# Reading a minibinder's interface with a ParD antitoxin

The target, a type II toxin-antitoxin system ParD family antitoxin from a Chloroflexia bacterium: MVIHVPADIEASIRERVESGDYSDTTEVMRIALRLLDARERRIEEIRASIAKGIAEIERGEGIELTPELMDEIEREVEERVRLGEMPKPDVCP

The 66-residue starting binder: DEALLLALERAVERFEEAVSSGDPEARKEALKDFIREFAEILKNSGRSPLAARIILRFLDFYFDPS

The site followed a target helix from Arg39 to Ile57, a loop containing Ile63 and Leu65, and a helical stretch from Leu69 to Glu85. The binder met it with three helices. All structures and binding effects here came from computer prediction, with none measured at the bench.

## Helix 1 and the target's arginines

Trial 1 introduced E9R/I55F, and predicted recognition of the target was poorer than with the starting design, the first lead. Binder Glu9 had formed salt bridges with target Arg39 and Arg42, while binder Ile55 lay against target Ile73. The variant could not be placed reliably; charge repulsion or crowding might have been responsible.

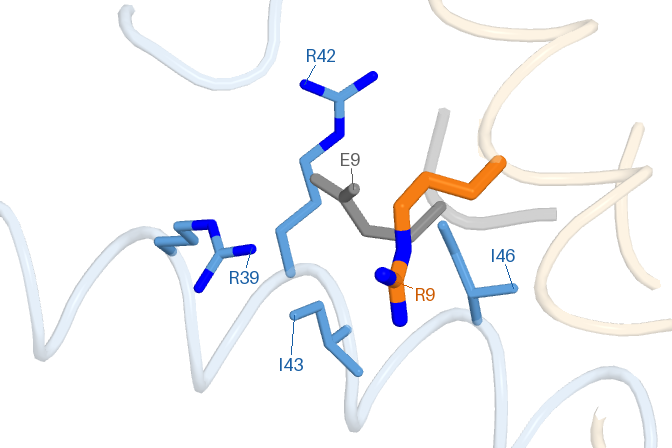
E9R beside target Arg39, Arg42 and Ile43, with the old side chain gray, the new one orange and target residues blue. Throughout, dashed lines are the polar contacts of just the one model drawn; the discussion ignores those that don't recur across predictions.

In trial 2, L8Q/E16Q/F34R made the binder less potent in the prediction, and its position became uncertain. Binder Leu8 had touched target Ile46, binder Glu16 had paired with target Arg42, and binder Phe34 had no stable contact. Glutamine suits neither a greasy patch nor a salt bridge.

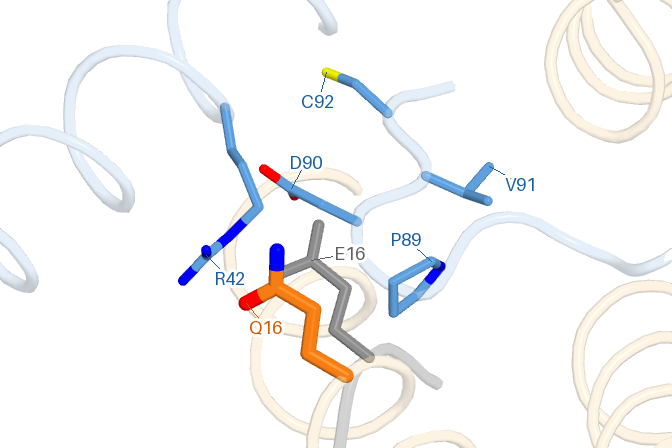
E16Q, overlaid on the earlier design's pose, near target Arg42 and Pro89.

For E16D/L56V in trial 3, the computed verdict was impairment. Both changes shortened side chains, perhaps leaving target Arg42 and Ile73, respectively, out of reach. No dependable binding arrangement emerged to check this.

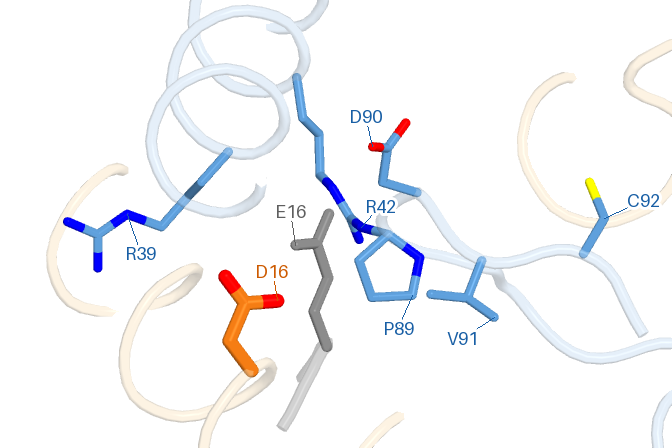
E16D near target Arg39, Arg42 and Pro89.

## Around the edges of the site

With R27K/P49D, trial 4 ranked above the current lead in predicted binding and replaced it. Binder residue 27 still touched target Met86 and Pro87, and residue 49 still touched target Ile57, which explained little. Nearby, binder Ala51 gained contact with target Leu65, and binder Arg53 hydrogen-bonded to the backbone of target Glu61.

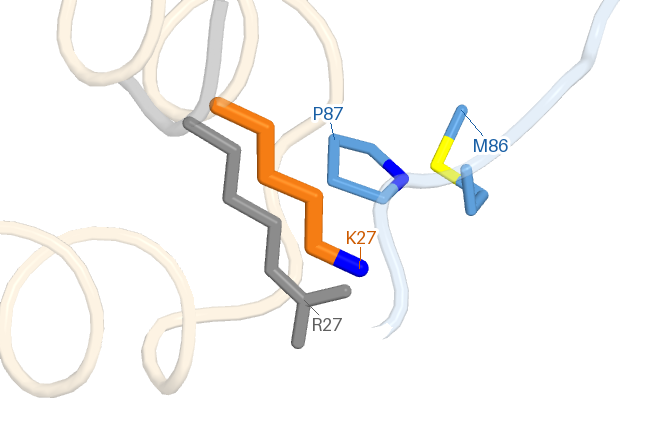
R27K beside target Met86 and Pro87.

Relative to that lead, S20R/K32L/D64G in trial 5 was predicted to bind better, and all three changes were kept. In helix 2, binder residue 32 traded a salt bridge with target Glu78 for packing against target Glu74 and Val77. That hydrophobic contact may have helped, although the changes at 20 and 64, neither steadily touching the target, were not tested separately.

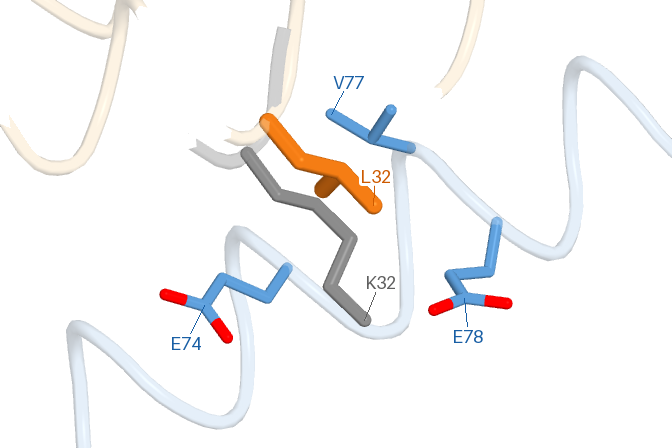
K32L beside target Glu74, Val77 and Glu78.

In the V12L/P65D variant of trial 6, modelled recognition was better, making it the current lead. The longer binder Leu12 kept its contact with target Arg42 and also reached Ile46. Binder Asp65 formed a salt bridge with target Arg80, where proline had no lasting contact, despite lying near the like-charged target Glu85. Either gain could have mattered.

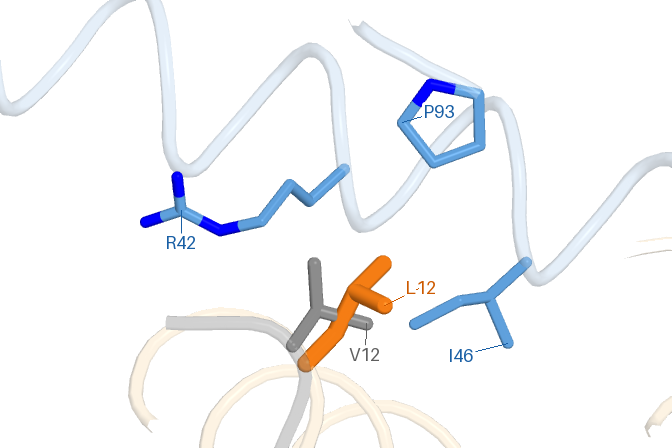
V12L beside target Arg42 and Ile46.

## Helix 3 and its neighbours

Trial 7, I54K/F58Y/L59I, rendered the binder far less potent by prediction. Binder Lys54 hydrogen-bonded to target Ser49 but lost isoleucine's packing against target Ile50. Binder residue 58 left target Ile46 for Pro93, while residue 59 added target Ile73 to its Val77 contact. The new contacts apparently could not repay the lost hydrophobic ones.

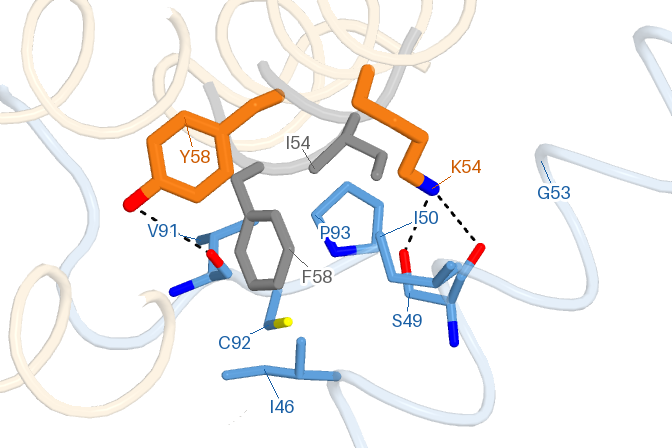
F58Y and I54K near target Ile46, Ser49, Ile50 and Pro93.

When trial 8 introduced L50S/R53T, the predicted verdict was severe impairment, with no reliable placement. Binder Leu50 had covered target Gly53, Ile54 and Ile57. Binder Arg53 had paired with target Glu56, leaned on Ile63 and bonded to the Glu61 backbone. Small polar replacements probably could not span these surfaces.

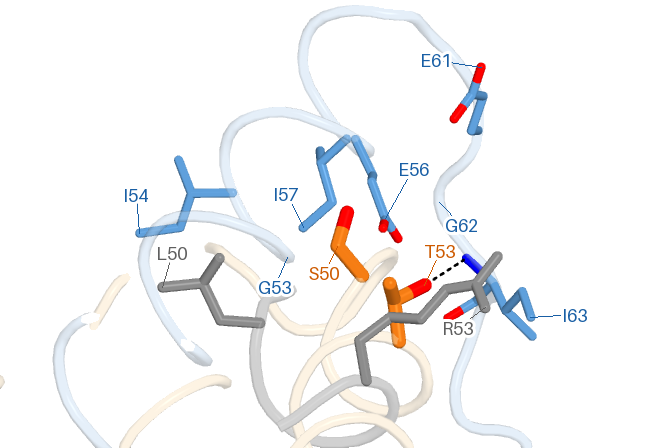
R53T and L50S near target Ile54, Glu56, Ile57 and Ile63.

With A52W/I54L/F58L, trial 9 fell far below the current lead in computed binding. Binder Trp52 added target Leu69 and Ile73 to alanine's partners, Ile63 and Leu65, and binder Leu54 preserved its position's contacts. However, binder Leu58 lost target Ile46, and binder Arg53 and Leu56 lost packing. The bulky tryptophan may have displaced its neighbours.

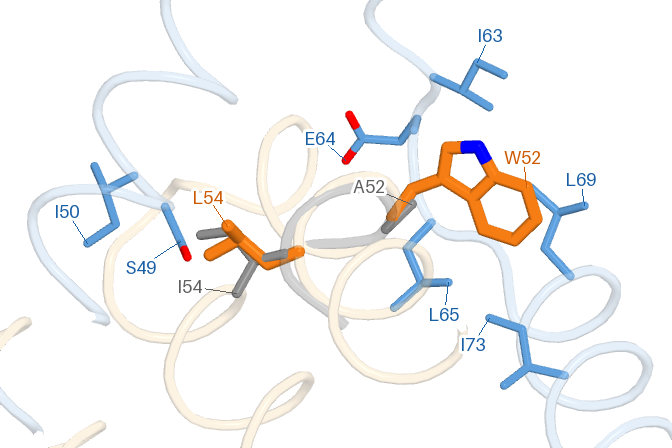
A52W and I54L among target Ile50, Ile63, Leu65, Leu69 and Ile73.

## Along both target helices

Against the current lead, E16F/L50S in trial 10 was expected to bind far worse. It removed the binder's charge opposite target Arg42 and its leucine against target Ile54 and Ile57. As in the earlier trial containing L50S, no trustworthy arrangement was found.

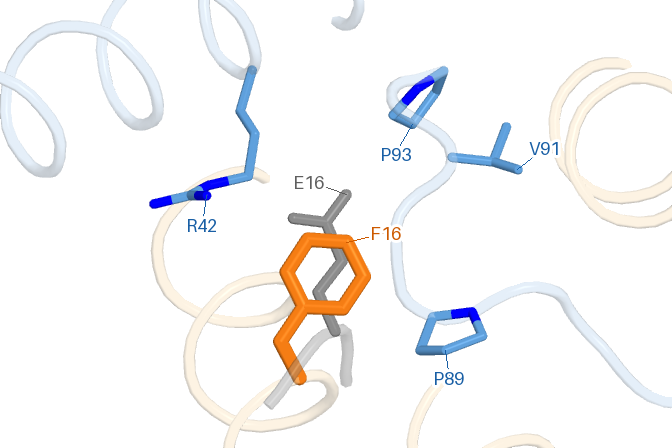
E16F, overlaid on the earlier design's pose, near target Arg42 and Pro89.

In trial 11's L32S/I54S variant, predicted recognition was much poorer. Binder Ser32 lost target Val77 and only grazed Glu74, while binder Ser54 kept target Ile50 but lost Ser49. Serine presumably buried too little hydrophobic surface at one or both positions.

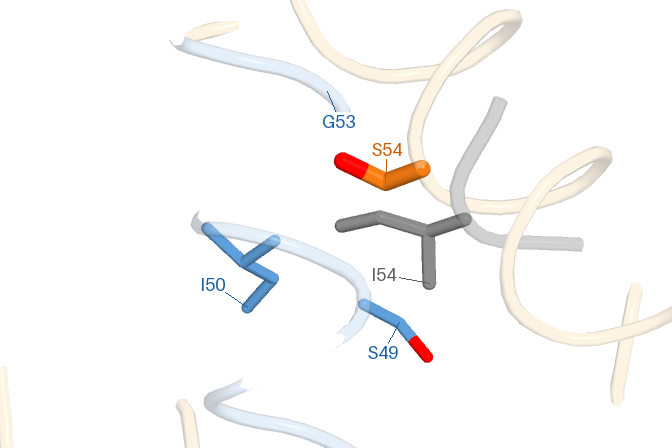
I54S beside target Ser49, Ile50 and Gly53.

E9D/R57Q, in trial 12, left the modelled binder far less potent. Binder Asp9 retained both salt bridges but no longer packed against target Arg39. Binder Gln57 still hydrogen-bonded to target Ser49, yet lost arginine's bond to that residue's backbone, its packing on Lys52 and its salt bridge with Glu56. These losses seemed the likelier cause.

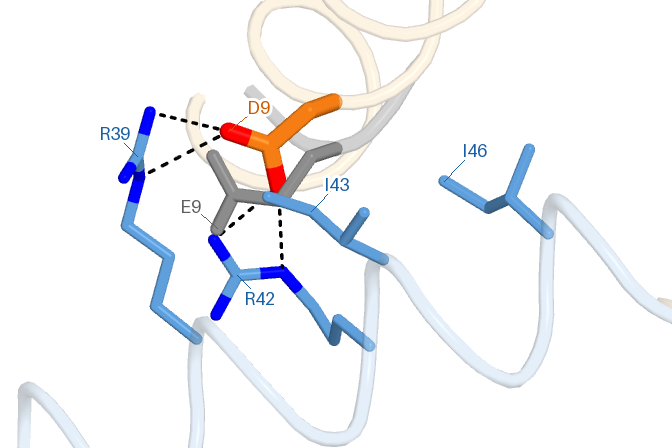
E9D beside target Arg39, Arg42 and Ile43.

For trial 13, E16L/A39L, the computed verdict was heavy impairment, without a credible placement. Binder Leu16 could not form a salt bridge with target Arg42. Binder Ala39 had only brushed target Leu65 and Met70, but that did not guarantee room for leucine.

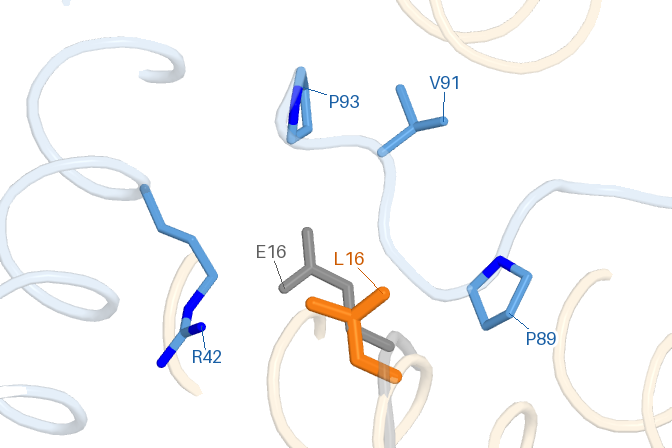
E16L, overlaid on the earlier design's pose, near target Arg42 and Pro89.

## Opposite target Glu56 and beyond

With L50A/R57A, trial 14 ranked far below the current lead in predicted binding. Binder Ala50 kept only target Ile57 of leucine's three partners. Binder Ala57 touched target Ser49 and Lys52 but made neither the hydrogen bonds nor the Glu56 salt bridge, suggesting that contact alone was insufficient.

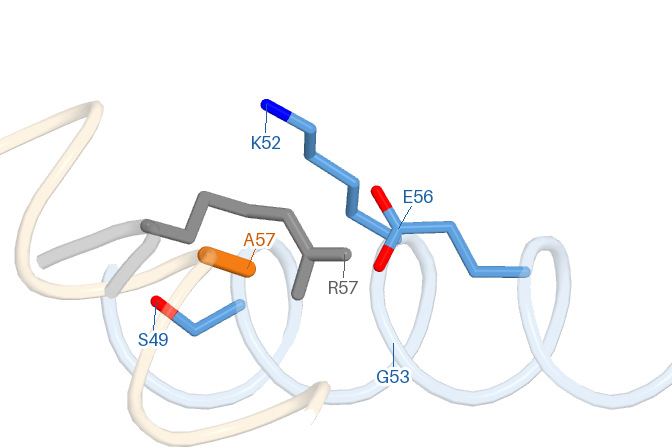
R57A beside target Ser49, Lys52 and Glu56.

Relative to the current lead, R53L/I55F in trial 15 was predicted to bind far worse and could not be positioned with confidence. Leucine lacked binder Arg53's means of bonding to target Glu56 and Glu61. Binder Ile55 had only skimmed target Leu65 and Ile73, but phenylalanine may again have been too bulky.

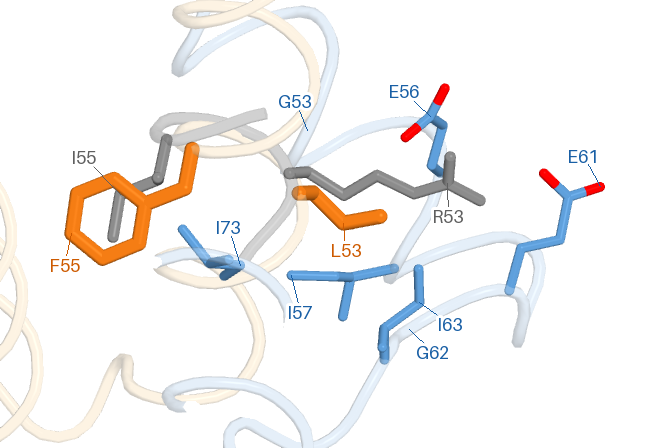
R53L and I55F near target Glu56, Glu61, Ile63 and Ile73.

In trial 16's L31E/R57E variant, computed recognition was poorer. Binder Glu31 kept target Val77 but lost Pro87. Binder Glu57 retained a hydrogen bond to target Ser49 but, like the other replacements for this arginine, lost the Glu56 salt bridge, a plausible shared cost.

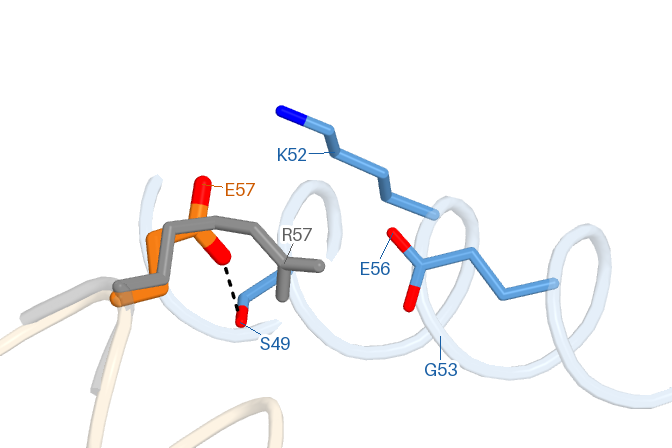
R57E beside target Ser49, Lys52 and Glu56.

Trial 17, V19I/F61G, made the binder more potent in the prediction, and both changes were kept. Binder residues 19 and 61 gave up contacts with target Pro89 and Val91, respectively. Meanwhile binder Phe38 reached target Ile46, and binder Phe63 reached target Val81. Releasing the target's tail may have let its helices seat better.

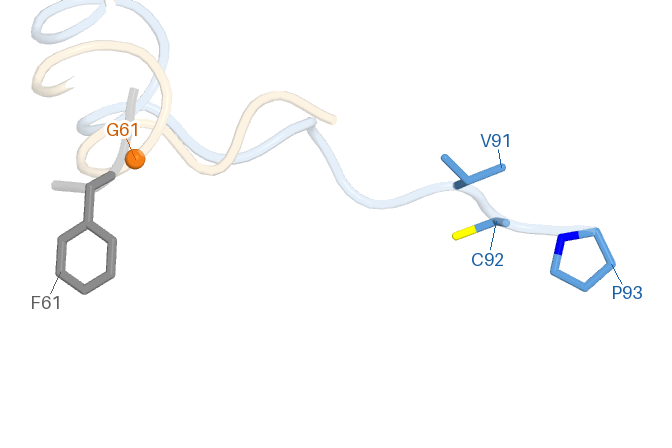
F61G near target Val91, Cys92 and Pro93.

## The whole interface

The best design came from trial 17. It had a confidently modelled interface and far better predicted binding than the start, carrying V12L/V19I/S20R/R27K/K32L/P49D/F61G/D64G/P65D.

Its sequence: DEALLLALERALERFEEAIRSGDPEAKKEALLDFIREFAEILKNSGRSDLAARIILRFLDGYFGDS

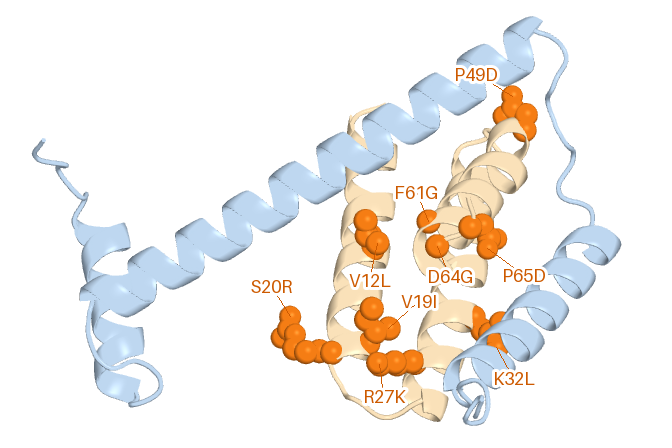
The final complex, with the target pale blue, the binder pale orange and side chains differing from the start as orange spheres.

## What the target wants from a binder

Every trial combined changes, so preferences at single positions remain inferences. The predictions favored glutamate at binder positions 9 and 16, facing target Arg39 and Arg42, and arginine at 53 and 57, facing target Glu56. Aspartate at 65 suited target Arg80.

Between these charges, they favored hydrophobic cover: binder Leu8 and Leu12 on target Ile46, Leu50 on target Ile54 and Ile57, and Ile54 on target Ile50. Along the later target helix, binder Ile55 and Leu56 met Ile73, while binder Leu31, Leu32 and Leu59 met Val77.

The predictions disfavored variants that shortened, neutralized or reversed those charged side chains, put small or polar residues on the hydrophobic patches, or added bulk at binder positions 39, 52 or 55. Steady contact with the target's tail appeared dispensable.